The target is a cupin domain from Bacillota.

Target sequence: MVVKLNNMEKQVRSELKGGKGDIHFLNCVSKDTIPNCRLLSYMTIPPEGSIGEHEHVEETECYVIKSGKGVVIDNGKKIDISAGDVVITGNGDVHSVINTENEDLEILAFIVLN

Starting minibinder sequence: DQEAFIAALFERIKRLFKALMARQVRRRVRRRARRRREEGDEGYTEYEYEEELERELEQASRTANRILRVLYRVMLLFFLQ

Folding the sequences together gives this model.
Amino acid sequence: MVVKLNNMEKQVRSELKGGKGDIHFLNCVSKDTIPNCRLLSYMTIPPEGSIGEHEHVEETECYVIKSGKGVVIDNGKKIDISAGDVVITGNGDVHSVINTENEDLEILAFIVLN
Amino acid sequence: DQEAFIAALFERIKRLFKALMARQVRRRVRRRARRRREEGDEGYTEYEYEEELERELEQASRTANRILRVLYRVMLLFFLQ
């Protein structure tokens, strides 16, 4: 399978999960392309943007931080994140992501069904 | 350099991801086995439990490898820029 940048679907989600700002997505593969993977996307969270608190049920989410800095709230616990960090949120965990800086927070995200 | 950094990061992601998937498979199969025993399924033996677990772990490993292959290429695309 070949993944080409020009073929990626662009999507913008405003106030995602009750968060702030417009979150820009490049969906790296189409839906159902990879078994048990419902999302593989490159996300751009603008300055002071956020993805609101949400729970993952019977799935695991992984964030690979490409650039920028921010905070993940993971089951009420504040965790600072920066480029090179990997954040894994498991089944039943509740989390949110906040860009605390004046630069874009860029994250490669994927979700695997359990 | 950048390629070495990306390769090291990917290896860490791979190890963590495969460990998590295997853990979830073991939990799911164990829960299913418990339910079958509570329902009185006399045809479900320890041997069948172990065979089911082995098959499910192998399937999960194949699925993980497909995801990880795509993930690595996407990482190269975005992180080498």

All structures and binding effects described here are computed estimates, which only experiments could confirm.

The edit F17I, in the binder's first helix, is predicted to weaken binding greatly. In the parent sequence, the phenylalanine rests against the target's strand residues F110 and V112, whereas with isoleucine the model cannot place the binder reliably. Both side chains are hydrophobic, so the site probably needs the reach and broad face of the ring as well. F17 stays.

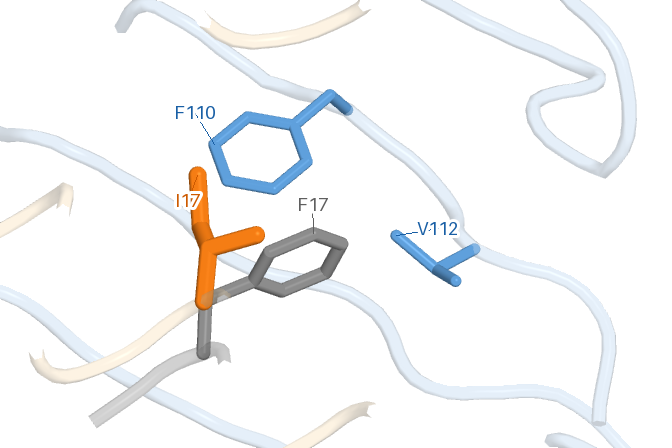
The binder edit F17I, with the old side chain in gray, the new one in orange and target residues F110 and V112 in blue. Throughout, dashed lines are the polar contacts of just the one model drawn; the text goes by what most predictions agree on, which may be fewer bonds.

A variant with F79A, near the end of the second helix, is predicted to bind far worse. The phenylalanine lies over target residues V64, I65, K66 and L108, and no dependable complex emerges with alanine in its place. A methyl group is presumably too small to cover this part of the target, and the edit is dropped.

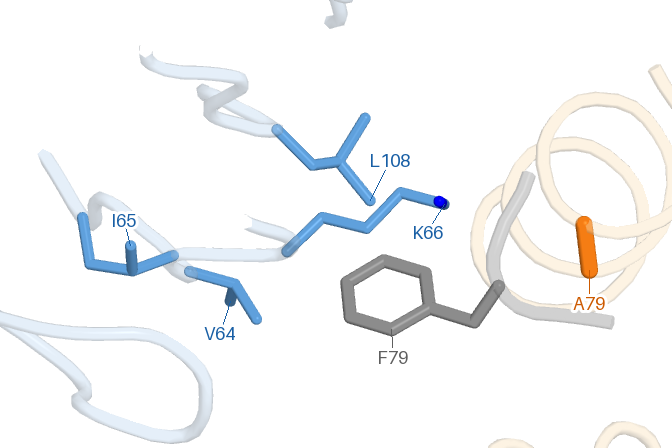
F79A beside target residues V64, I65, K66 and L108.

With Q24K in the first helix, the binder is less likely to bind, by the model. The glutamine forms hydrogen bonds with the target's T60 and N114, while the lysine variant has no well-defined placement. Lysine adds a positive charge and cannot accept a hydrogen bond as an amide can, and either difference may matter here. The glutamine is retained.

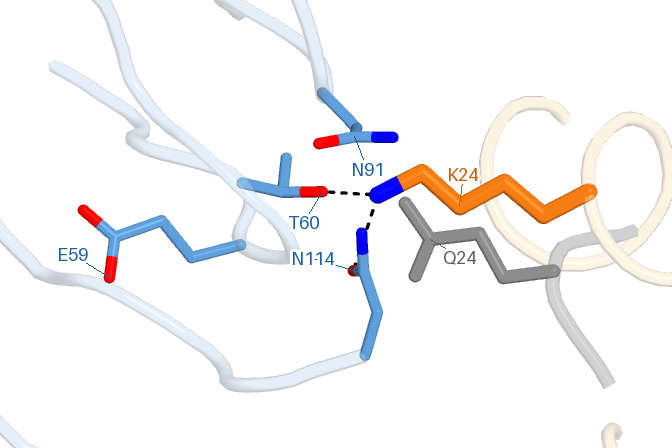
Q24K among target residues E59, T60, N91 and N114.

In the second helix, F78Q is predicted to be harmful. The original ring sits in a largely nonpolar patch formed by the target's L5, M8, L26 and Y42. The variant's binding geometry is uncertain, but a polar amide would probably gain too little there to repay the loss of its surrounding water. The parent sequence is unchanged.

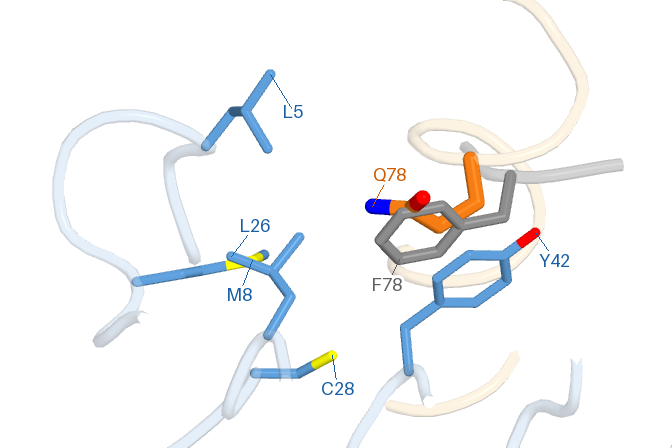
F78Q with target residues L5, M8, L26, C28 and Y42.

The R66W variant is predicted to bind more weakly and is set aside. This second-helix arginine only grazes P35 in a target loop, yet the model finds no convincing arrangement once tryptophan replaces it. So slight a contact does not explain the result.

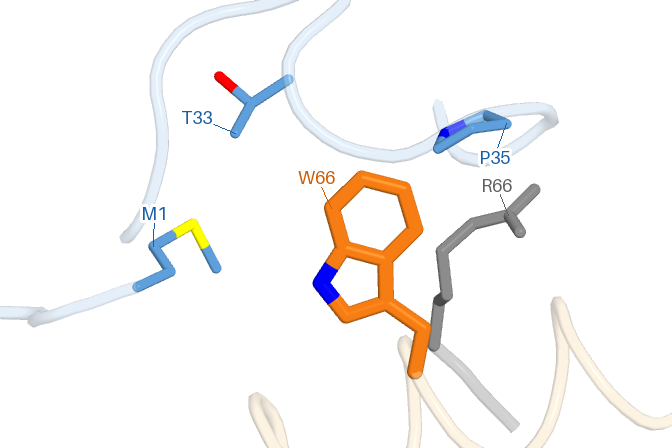
R66W near target residues M1, T33 and P35.

F78I is predicted to be harmless, with no clear gain, and is not adopted. Isoleucine keeps contact with the target's M8 and Y42 but no longer reaches L5 or L26. Among other shifts, the binder's L77 moves from target L5 to V3. Set beside the glutamine result, this suggests that hydrophobic character matters more at position 78 than an aromatic ring does.

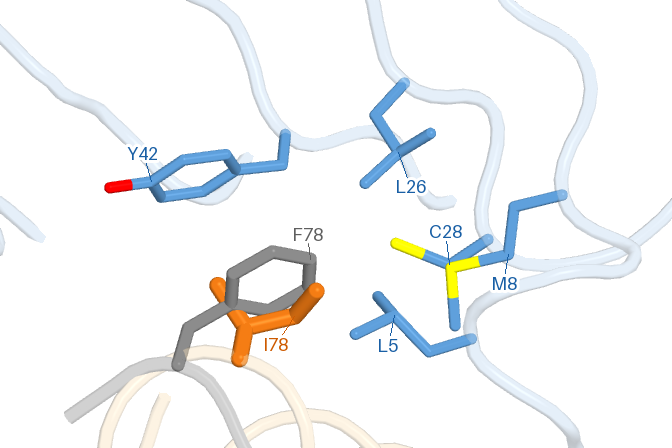
F78I and target residues L5, M8, L26, C28 and Y42.

By the model, the L71K variant is much less likely to bind. From the second helix, the leucine presses against the target's L108 and F110, and with lysine there is no trustworthy bound structure. The likely cause is the cost of burying a long, charged side chain against a nonpolar surface. Leucine remains in the parent sequence.

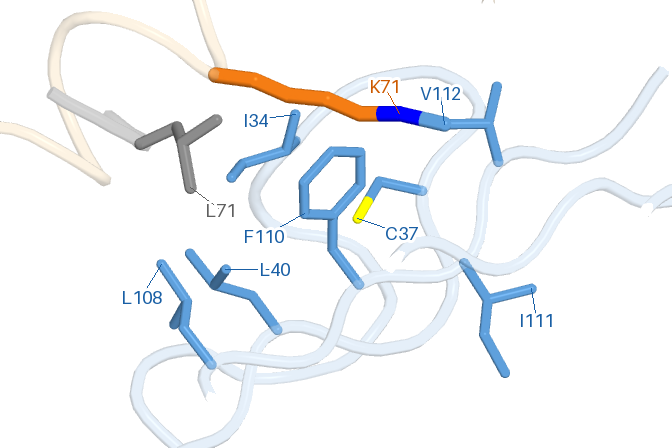
L71K with target residues I34, C37, L40, L108, F110, I111 and V112.

T63I leaves predicted binding about the same, and the threonine is kept. Either side chain at this second-helix position touches the target's loop residue N36. Elsewhere, the binder's Q24 loses its hydrogen bonds to target T60 and N114 at no evident cost, so those bonds alone are unlikely to explain the Q24K result.

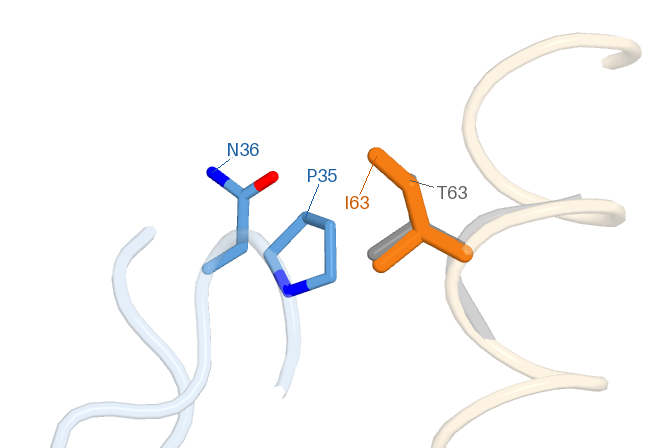
T63I next to target residues P35 and N36.

L71W is predicted to be very harmful and is discarded. Where leucine fits against target L108 and F110, tryptophan leaves the binder's position unresolved. Its large, rigid ring system probably finds too little room between the helix and the target's sheet.

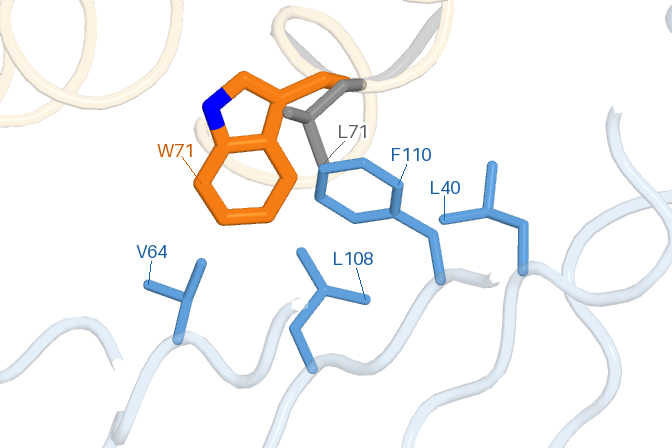
L71W, laid onto the parent sequence's pose, with target residues L40, V64, L108 and F110.

The variant I13V+I67V, which shortens a side chain in each helix, is predicted to bind more tightly. Binder position 13 keeps its contact with target V86 and exchanges V64 for F110. Binder position 67 stays against target C37 and V112 and exchanges I34 for F110. Elsewhere, the binder's R28 gains a hydrogen bond to the backbone of target N114, and binder Q24 and R66 settle against target N91 and P35, respectively. The smaller side chains may let the helices fit more closely over the sheet, although neither edit can be credited separately. This variant becomes the parent sequence.

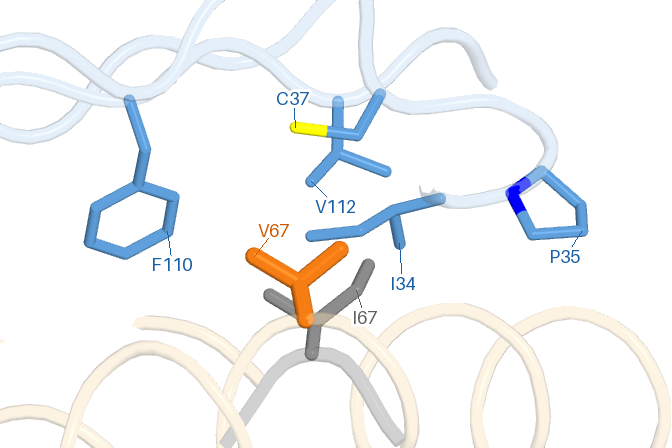
I67V among target residues I34, P35, C37, F110 and V112.

Together, L9I+F78T are predicted to weaken binding, and neither is kept. In the first helix, position 9 shifts from target V64 to G84. Threonine at 78 still meets target M8 and Y42 but gives up L5, L26 and C28. The binder's R73 gains a hydrogen bond to the target backbone at V3, while binder R28 loses its bond to target N114. A small polar residue plausibly suits the patch around position 78 poorly, but L9I may share the blame.

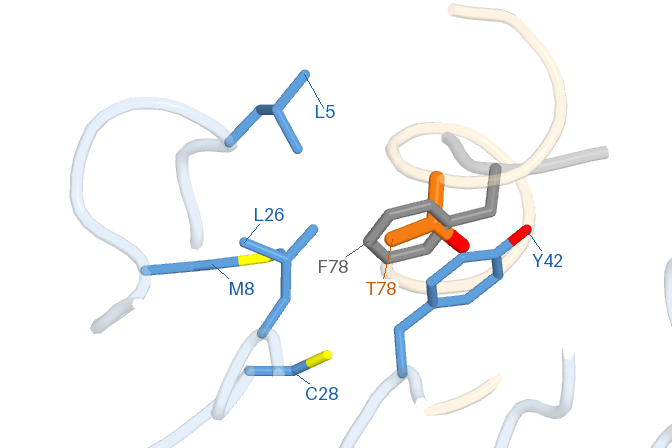
F78T beside target residues L5, M8, L26, C28 and Y42.

With F17N, the binder is predicted to bind far more weakly, and the phenylalanine stays. In the current parent sequence the ring spans target T60, C62, I88, F110 and V112, and the asparagine variant cannot be positioned with any certainty. As with isoleucine, the missing ring is the probable cause, here perhaps compounded by polarity.

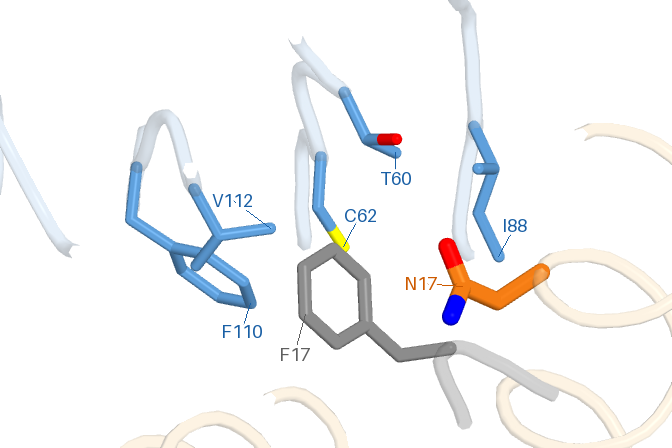
F17N with target residues T60, C62, I88, F110 and V112.

The Q24L variant is predicted to bind worse, so glutamine remains. Leucine leaves the target's G90 and N91 for N114. Binder M21 and R66 also lose touch with target V112 and P35, respectively, and the hydrogen bond from binder R28 disappears. Taken with Q24K, this suggests that these target loops prefer a polar, uncharged partner.

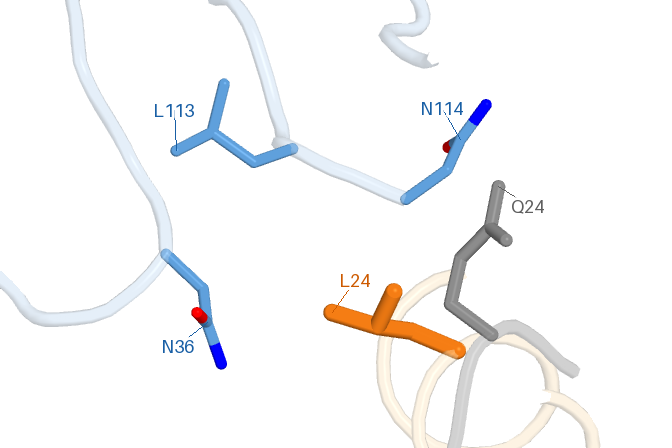
Q24L, with the old binder laid onto the new pose, near target residues N36, L113 and N114.

L71V is predicted to strengthen binding greatly and joins the parent sequence. Valine keeps contact with target F110 while releasing L108. The binder's L68 takes over from its V67 against that same ring, binder M21 reaches target N114, and binder Q24 forms a hydrogen bond with the backbone of target N91. Given the lysine and tryptophan results, the site appears tight and nonpolar, and a compact side chain may let the rest of the interface seat better.

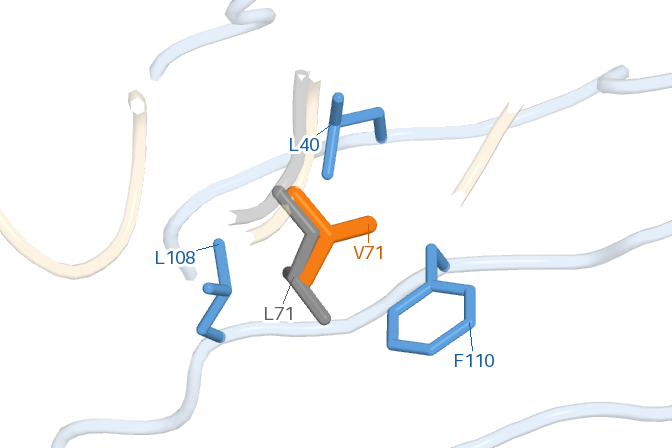
L71V beside target residues L40, L108 and F110.

T63N is predicted to be neutral and is not carried forward. Asparagine touches target N36 as threonine does, though binder M21 loses its contact with target N114. Since isoleucine is also tolerated, position 63 seems fairly indifferent to polarity.

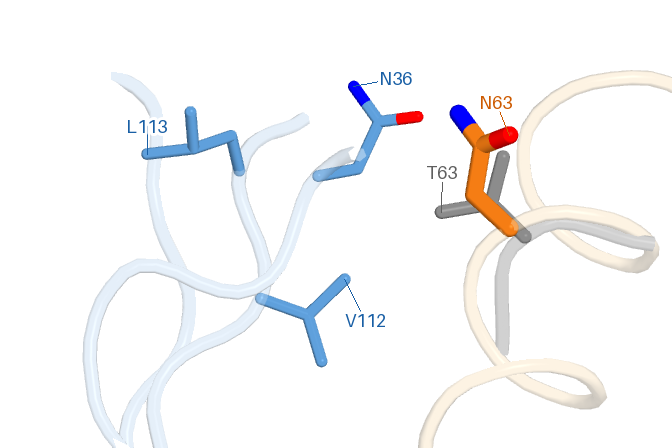
T63N near target residues N36, V112 and L113.

A binder carrying F79M is less likely to bind, by the model, and the phenylalanine is retained. Methionine holds on to target K66 but loses V64, I65 and L108, and binder V13 parts from target V64 as well. A flexible hydrophobic chain apparently replaces the broad ring only in part, in keeping with the severe predicted effect of alanine.

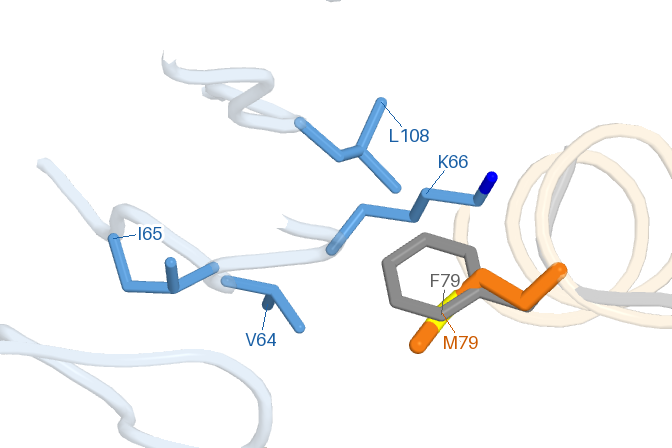
F79M with target residues V64, I65, K66 and L108.

In the first helix, L20M is predicted to be helpful, and it enters the parent sequence. Methionine preserves the contacts with target T60 and I88 and trades T89 for the loop residue G90, while binder F17 gains contact with target E61. The longer, unbranched chain may follow this edge of the sheet more closely than leucine can.

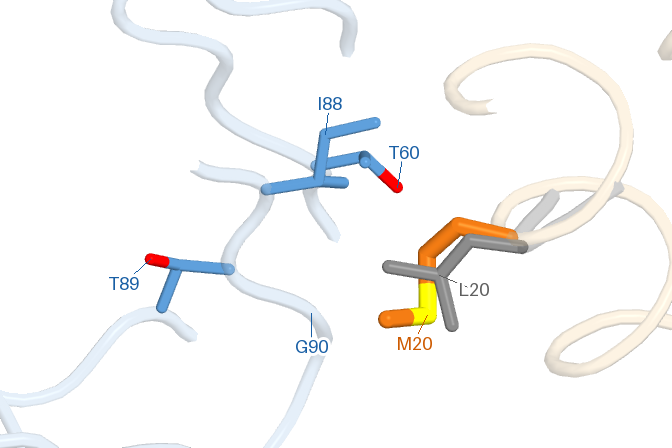
L20M among target residues T60, I88, T89 and G90.

The V74I variant is predicted to bind about as well as the parent sequence, which keeps its valine. At this second-helix position, isoleucine maintains the contacts with target C28 and L108 and adds V3. There seems to be room for the extra carbon, but the added contact brings no clear benefit.

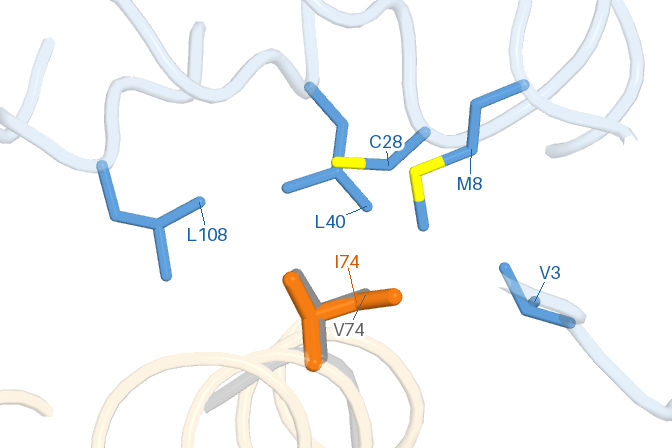
V74I with target residues V3, M8, C28, L40 and L108.

The best design of the series carries I13V+L20M+I67V+L71V. It is predicted to bind far better than the starting sequence, and its interface is modelled with confidence.

Final minibinder sequence: DQEAFIAALFERVKRLFKAMMARQVRRRVRRRARRRREEGDEGYTEYEYEEELERELEQASRTANRVLRVVYRVMLLFFLQ

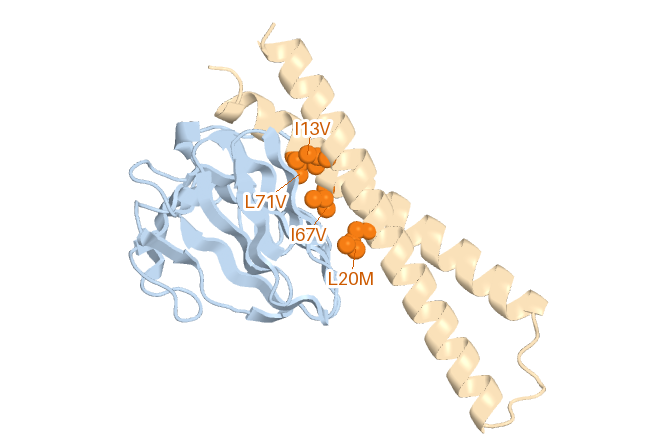
The whole final complex, with the target in pale blue, the binder in pale orange and the side chains that differ from the start as orange spheres.

The predictions favor two helices that lay a closely fitted hydrophobic face over the target's sheet, around V64, I88, L108, F110 and V112. Phenylalanine is preferred at binder positions 17 and 79, where even the nonpolar substitutes tried are predicted to be harmful. Position 78 calls for a substantial hydrophobic side chain, either phenylalanine or isoleucine. Beside the binder's F17 ring, smaller residues are favored around target F110: valine at binder position 71 above all, and valines at 13 and 67 as a pair. Toward the target's loops, methionine suits binder position 20 and the neutral amide of glutamine suits 24. Binder positions 63 and 74 tolerate modest changes. The predictions argue against bulk or a lysine's charge at 71, polar residues at 17 or 78, lysine or leucine at 24, tryptophan at 66, and removal of the ring at 17 or 79.